Student: Which surface of the target does the binder cover?

Tutor: A mostly helical patch on an antibiotic biosynthesis monooxygenase from Actinomycetes. Every structure and binding outcome we discuss is computed, not measured.

Student: The target is MSVIRARAVNQGRSADWAEAKATAGQMVDLARDFDGVHYYEMYVDEAEHRLVNLAEYADEAAWRAWIQANRPLGSQLMTTVDVIAMEVYGELSPELRASIMSYTAATTYPRLAG

The starting design, a 76-residue minibinder, is SLLEQAEAYAEKQGGNESRAFMMYIDESLDDEAALKALGLDDEQIEELKAAFIATAENINEENVEEFKAKIAELES

Modelled complex:
């Protein structure tokens, strides 16, 4: 069972920037002790109003559990930002890939080797 | 119906209705008991999943309208 990693770049709007950061902080707090989330980090560019999320999930089941638990905060964040990049690394079932794509357009990178 | 519920949700969302519709269906697929309560059997749920997977590859108004027609067919 291979890990799944994701990188998302969120472009905030000036009017929504404070809310975007607050929501993202709540997502980090939720993830901190969430089973199967190996790390869930938010990085900021204050000048460009950008949030970059880096995360690693133990497996597909862990990611699906995280998506369900984080849905309210994730939905709230989506009202304050535009996702301008979403990259997912690892082996994805068609079902998980479709679920991710329903949330935002993403580029997926399967594992090359071992 | 699932179609009516998803359309109502998408209409309430500001922004991209096609993507909002797809998000609702994605969430619904995680709760098969709720889908069965709406009258879908196992075969219909599998057809729904397949259509959802295909539509998710390119979410736009045309493809989502085609997906909605498929859901209506499944629920008829």
């Amino acid at each position: 069972m291979s890990v799944i990693r994701a990188r998302a770049v969120n472009q905030g709007r000036s009017a929504d920037w404070a809310e975007a950061k607050a929501t993202a902080g709540q997502m980090v707090d939720l993830a901190r002790d969430f089973d199967g989330v190996h790390y869930y980090e938010m990085y900021v560019d204050e000048a460009e109003h950008r949030l970059v999320n880096l995360a690693e999930y133990a497996d597909e089941a862990a990611w699906r559990a995280w998506i369900q638990a984080n849905r309210p905060l994730g939905s709230q964040l989506m009202t304050t930002v535009d996702v301008i990049a979403m990259e997912v690394y690892g082996e994805l079932s068609p079902e998980l890939r479709a679920s991710i794509m329903s949330y935002t357009a993403a580029t997926t990178y399967p594992r090359l080797a071992g | 119906s699932l179609l009516e519920q998803a359309e109502a949700y998408a209409e309430k969302q500001g922004g991209n209705e096609s993507r909002a519709f797809m998000m609702y269906i994605d969430e619904s697929l995680d709760d098969e008991a709720a889908l069965k309560a709406l009258g879908l059997d196992d075969e219909q749920i599998e057809e729904l999943k397949a259509a959802f997977i295909a539509t998710a590859e390119n979410i736009n108004e045309e493809n989502v309208e085609e997906f909605k027609a498929k859901i209506a067919e499944l629920e008829s």

How do they meet?

Tutor: The binder's second and fourth helices lie against target residues Pro94 to Thr104, with salt bridges to target Arg64, Arg71 and Arg97. Each trial mutates the best binder so far, called the parent.

Student: The first trial changes Asp26 to Leu, Glu27 to Tyr and Glu57 to Met. Asp26 hydrogen-bonds to target Ser99, while the glutamates pair with target Arg71 and Arg97, respectively. Would the variant be preferred?

Tutor: No, the parent is predicted to bind far better. No reliable pose emerges, perhaps because so many polar pairings disappear together.

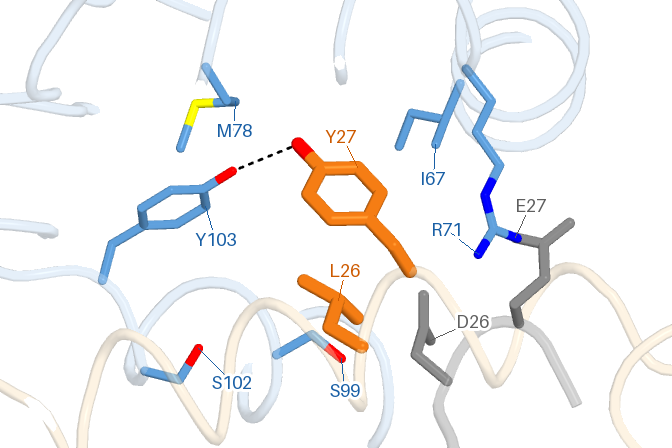
Asp26 to Leu and Glu27 to Tyr near target Arg71, Ser99 and Tyr103, with old side chains gray, new ones orange and target residues blue. Each close-up shows one of several predicted models, with close polar atoms joined by dashes; the text follows the consensus of the predictions, so the two can differ.

Student: Next come Met23 to Arg, where methionine rests on target Tyr103, and Asp26 to Asn, at the Ser99 contact. Bad news for binding?

Tutor: No, good news: predicted binding rises, making this the parent. Both contacts persist, and binder Glu27 gains a hydrogen bond to Tyr103. Arginine may suit the aromatic ring, while asparagine bonds without a charge, but neither mutation is tested alone.

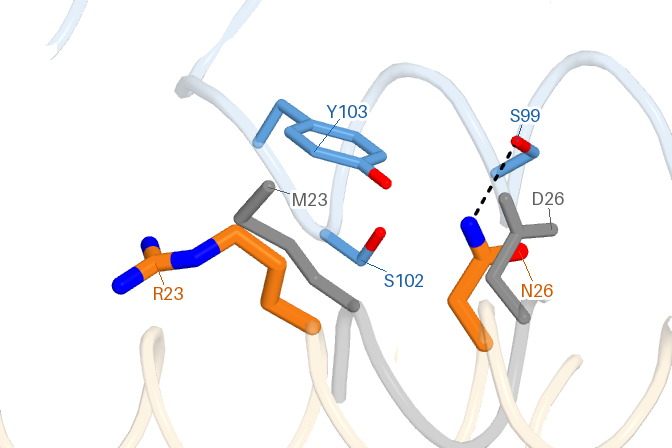
Met23 to Arg and Asp26 to Asn beside target Ser99, Ser102 and Tyr103.

Student: How does Arg23 to Glu fare with Ile53 to Val and Ala56 to Lys? Arg23 lies on target Tyr103, Ile53 on target Pro94, Glu95 and Ala98, and Ala56 on Ala98.

Tutor: Far worse in the prediction, with no dependable pose. Charge reversal, reduced packing or a crowded lysine could each contribute.

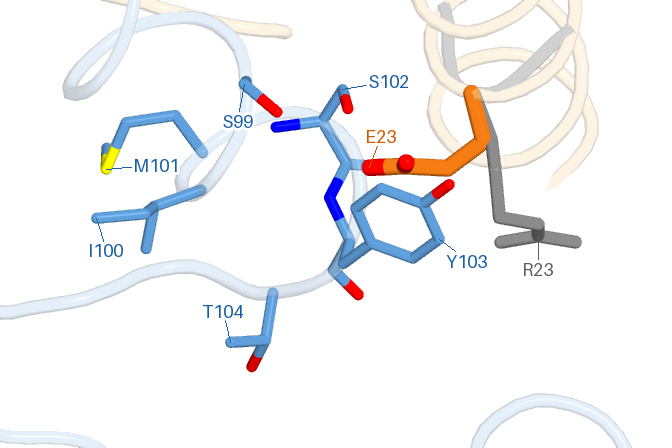
Arg23 to Glu, overlaid on the parent's pose, near target Ser102 and Tyr103.

Student: Take Asn26 to Asp, beside target Ser99, and Glu57 to Ala, where glutamate pairs with target Arg97. Which binds more strongly, variant or parent?

Tutor: The parent, by a wide predicted margin. Asp26 keeps Ser99 and pairs with target Arg71, but Ala57 touches nothing steadily, and binder Phe52 and Ile53 lose some packing. The fourth helix may have lost an anchor.

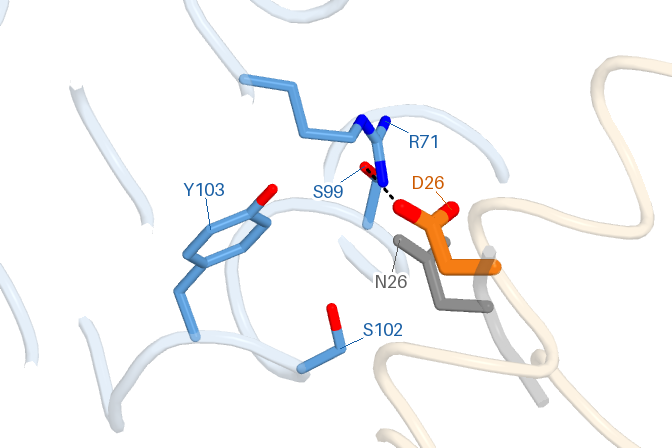
Asn26 to Asp among target Arg71, Ser99 and Tyr103.

Student: What is your estimate for Arg19 to Tyr, Glu27 to Trp and Phe67 to Leu? Arg19 bonds to target Met101's backbone and lies along Ser102 to Ala105. Glu27 touches target Arg71 and Tyr103; Phe67 has no steady contact.

Tutor: Binding strengthens, by this estimate, and all three carry forward. Tyr19 covers target Ser102 to Thr104. Trp27 lies against target Arg71 and Ser75, bonds to Tyr103, and makes a backbone hydrogen bond with Gln68. Binder Tyr9 now reaches Ser75, and Arg23 reaches target Met78. Leu67 stays uninvolved, so broader aromatic packing is a plausible cause.

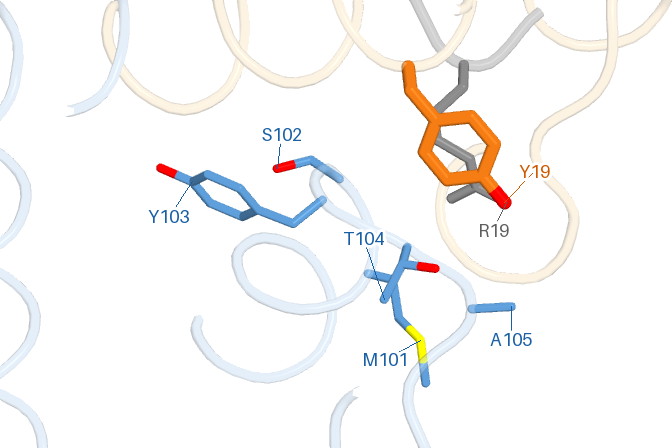
Arg19 to Tyr along target Met101 to Ala105.

Student: Trp27 to Glu alters that site again, joined by Asp30 to Gln, where aspartate engages target Arg64 and Gln68. This would impair recognition: true?

Tutor: True, predicted recognition suffers greatly. Glu27 pairs with target Arg71 and keeps the Tyr103 bond, but Gln30 only grazes Arg64, and packing on target Ser75 and Met78 vanishes. A salt bridge may be a poor substitute for the broad ring.

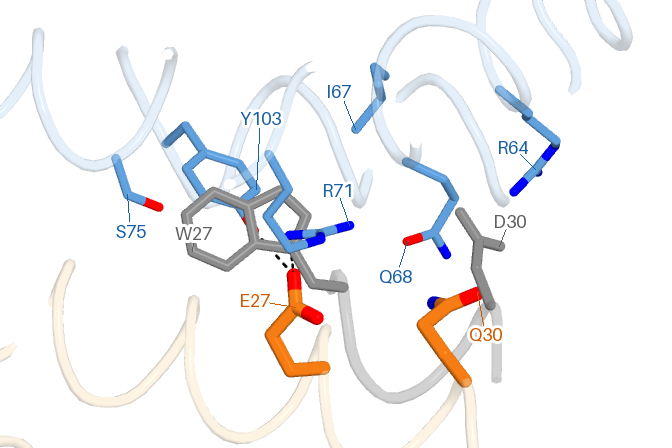
Trp27 to Glu and Asp30 to Gln near target Arg64, Arg71 and Ser75.

Student: Would Tyr19 to Gln, Trp27 to Phe and Ala69 to Glu be preferred? Tyr19 covers target Ser102 to Thr104, Trp27 spans target Arg71, Ser75 and Tyr103, and Ala69 has no steady partner.

Tutor: No, the parent is expected to bind far better. Gln19 bonds to the backbone of target Met101 and Ser102 but loses Thr104. Phe27 touches Arg71 and Tyr103 but misses Ser75, and lacks tryptophan's hydrogen-bonding NH. Glu69 stays uninvolved. Reduced coverage seems a likely cause.

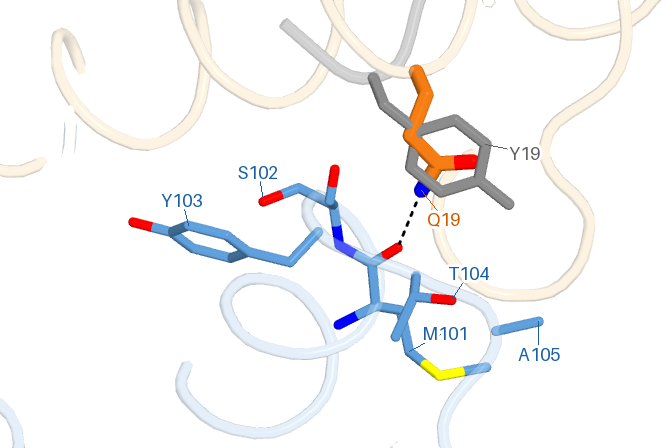
Tyr19 to Gln beside target Met101 to Ala105.

Student: Are Gln13 to Leu and Arg23 to Ser bad news? Binder Gln13 makes a backbone hydrogen bond with target Arg13. Arg23 contacts target Met78, Ser102 and Tyr103, bonding to Ser102's backbone.

Tutor: Yes, predicted binding suffers badly, and no convincing pose appears. Serine is probably too short to span those residues, though leucine may share the blame.

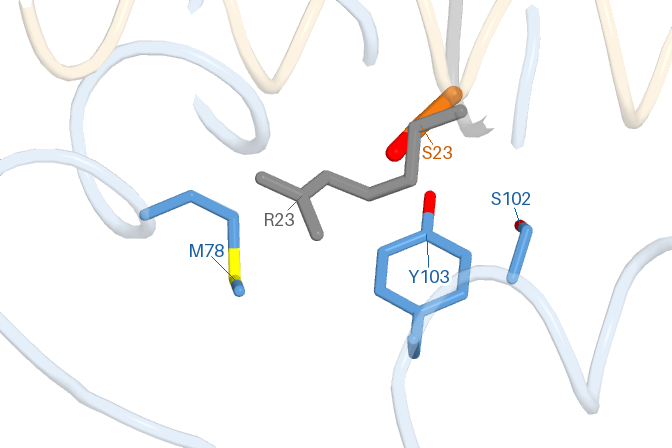
Arg23 to Ser, overlaid on the parent's pose, near target Met78, Ser102 and Tyr103.

Student: How do Tyr19 to Lys, Arg23 to Trp and Ile59 to Met fare? Tyr19 and Arg23 both lie on target Ser102 and Tyr103; Ile59, in a loop, brushes target Met101 and Ser102.

Tutor: Far worse, as modelled. Trp23 reproduces arginine's contacts and Met59 remains peripheral, but Lys19 only skims the target, and binder Tyr9 and Met22 lose packing. Losing the ring at 19 may matter most.

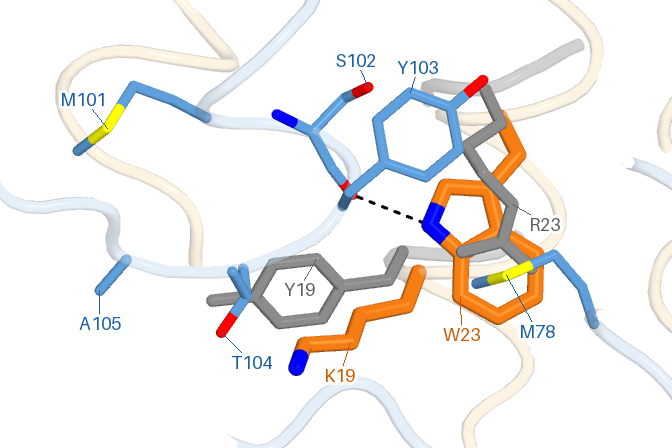
Arg23 to Trp and Tyr19 to Lys near target Met78, Ser102 and Tyr103.

Student: Rank Tyr19 to Gln, Tyr24 to Asp and Ala56 to Trp against the parent. Tyr19 covers target Ser102 to Thr104, Tyr24 grazes target Arg71, and Ala56 meets target Ala98.

Tutor: The parent is predicted to bind much more strongly. The variant's placement is uncertain; tryptophan might not fit where two alanines meet.

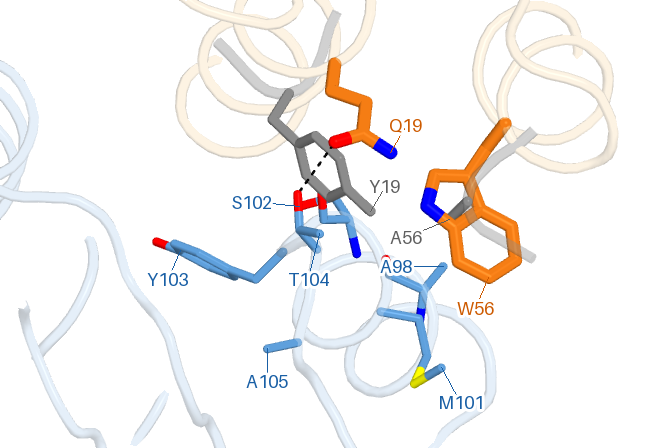
Tyr19 to Gln and Ala56 to Trp near target Ala98, Ser102 and Tyr103.

Student: Your estimate for Arg23 to Lys and Trp27 to Met? Both old residues touch target Tyr103, with Arg23 also on Met78 and Trp27 on Arg71 and Ser75.

Tutor: Binding weakens sharply, by this estimate. Lys23 makes only glancing contact, and Met27 holds nothing steadily. Positive charge at 23 seems insufficient here; the flat groups of arginine and tryptophan may matter.

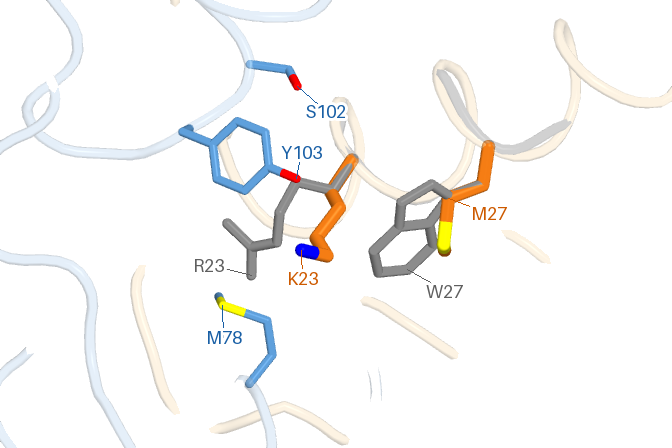
Trp27 to Met and Arg23 to Lys near target Met78, Ser102 and Tyr103, with the parent overlaid on the new pose.

Student: Consider Gly14 to Pro, Arg23 to Tyr and Ile53 to Tyr. Gly14 brushes target Arg13, Arg23 spans target Met78 and Tyr103, and Ile53 meets target Pro94, Glu95 and Ala98. Recognition would be impaired: true?

Tutor: True, severely so in the prediction, which settles on no clear pose. Proline could strain the binder's loop, or either tyrosine could crowd the interface.

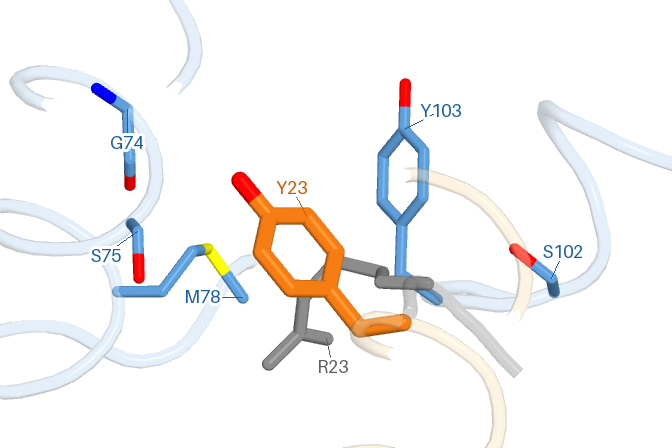
Arg23 to Tyr near target Ser75, Met78 and Tyr103.

Student: Would Gln13 to Glu with Met22 to Ala be preferred? Gln13 has its backbone bond with target Arg13, and Met22 rests on target Ser102.

Tutor: Yes, it is predicted to bind better and becomes the parent. Glu13 keeps that bond, adds a salt bridge to Arg13, and lies against target Met78 and Thr79. Ala22 recedes from Ser102 while binder Phe52 regains it, though some contacts with target Gln68 and Ser75 go. Charge pairing plausibly helps, but the mutations aren't separated.

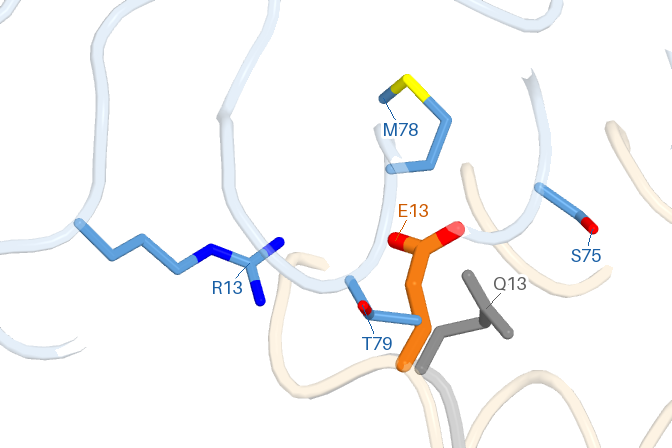
Gln13 to Glu beside target Arg13, Met78 and Thr79.

Student: Are Arg23 to Tyr, Phe52 to His and Glu57 to Met bad news? Arg23 bonds to target Ser102's backbone, Phe52 covers target Ala98, Ser99 and Ser102, and Glu57 pairs with target Arg97.

Tutor: Yes, predicted binding drops steeply, without a trustworthy pose. Disturbing both contact helices together may be too much.

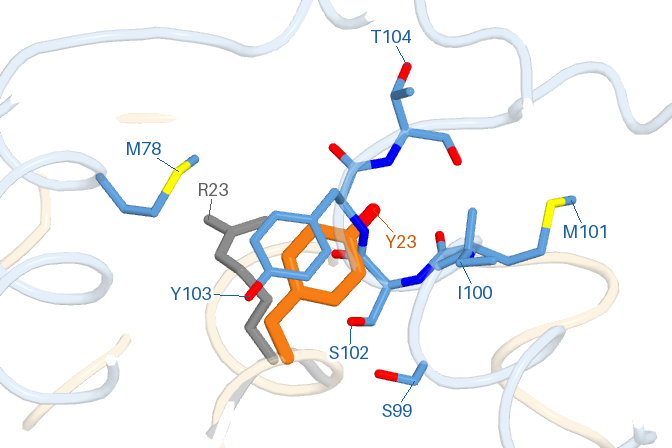
Arg23 to Tyr, overlaid on the parent's pose, near target Met78 and Ser99 to Thr104.

Student: How does Glu13 to Leu fare with Arg23 to Tyr? Glu13 pairs with target Arg13, and both old residues touch target Met78.

Tutor: Far worse by prediction, with the placement unresolved. Leucine cannot form the salt bridge, and tyrosine may fit poorly.

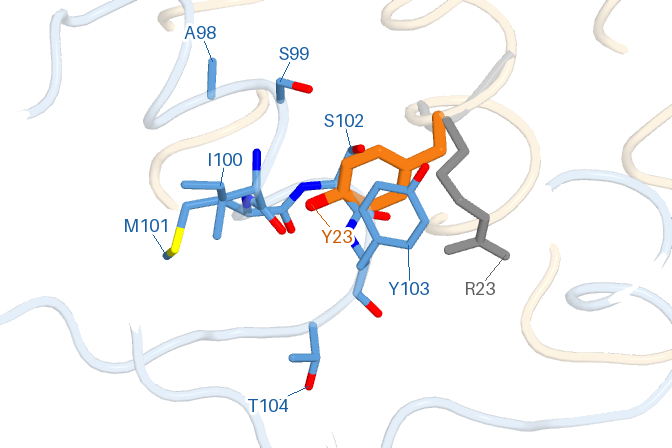
Arg23 to Tyr, overlaid on the parent's pose, along target Ala98 to Thr104.

Student: Rank Tyr9 to Ser, Tyr24 to Gln and Asp30 to Gln against the parent. Tyr9 touches target Ser75, Tyr24 grazes target Arg71, and Asp30 pairs with target Arg64.

Tutor: They look equivalent in predicted binding, so the parent stays. Ser9 loses contact and Gln24 stays marginal, while Gln30 hydrogen-bonds to Arg64 and touches target Ile67. These positions seem tolerant, which points toward Trp27 as the costly loss when Gln30 appeared earlier.

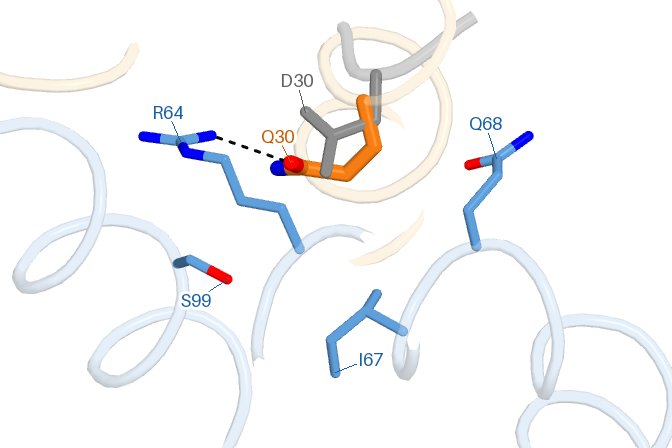
Asp30 to Gln beside target Arg64, Ile67 and Gln68.

Student: Your estimate for Arg23 to Ile, Ser28 to Tyr and Ala56 to Met? Arg23 spans target Met78, Ser102 and Tyr103, Ser28 brushes target Arg71, and Ala56 meets target Ala98.

Tutor: Binding weakens greatly, by this estimate, and no firm pose results. Isoleucine lacks arginine's reach and hydrogen bonding, and methionine may crowd Ala98.

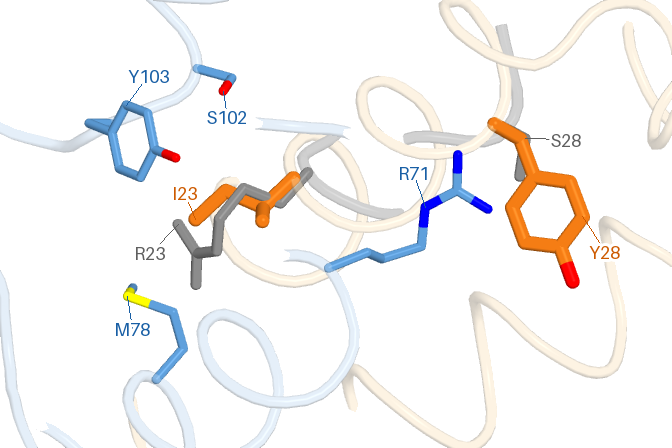
Arg23 to Ile and Ser28 to Tyr near target Arg71, Met78 and Tyr103.

Student: Which design is best overall?

Tutor: The one carrying Glu13, Tyr19, Ala22, Arg23, Asn26, Trp27 and Leu67. It is predicted to bind far better than the start, with a confidently modelled interface: SLLEQAEAYAEKEGGNESYAFARYINWSLDDEAALKALGLDDEQIEELKAAFIATAENINEENVEELKAKIAELES

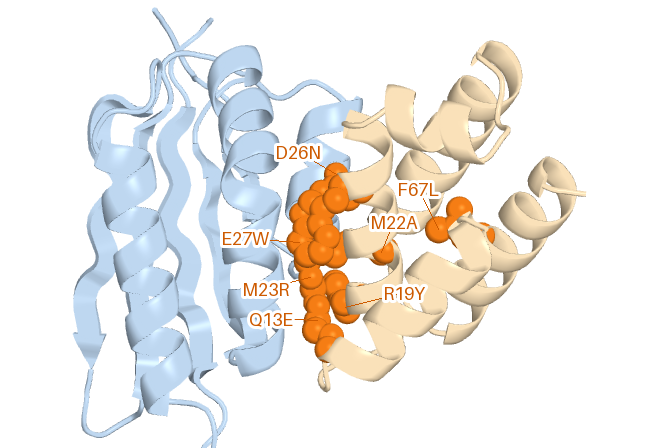
The final complex, target pale blue and binder pale orange, with side chains that differ from the start as orange spheres.

Student: What does this target want from a binder?

Tutor: The predictions favor broad, flat side chains around target Tyr103: Tyr19, Arg23 reaching target Met78, and Trp27 extending to target Arg71 and Ser75. They favor Asn26 bonding to target Ser99, and glutamates at 13 and 57 facing target Arg13 and Arg97. Around target Ala98, they favor hydrophobic Phe52 and Ile53 beside a small Ala56. Binder positions 9, 24 and 30 appear more forgiving.

They argue against replacing Arg23, shrinking the rings at 19 and 27, enlarging Ala56 or removing Glu57's charge. Since mutations always come in groups, each preference remains an inference.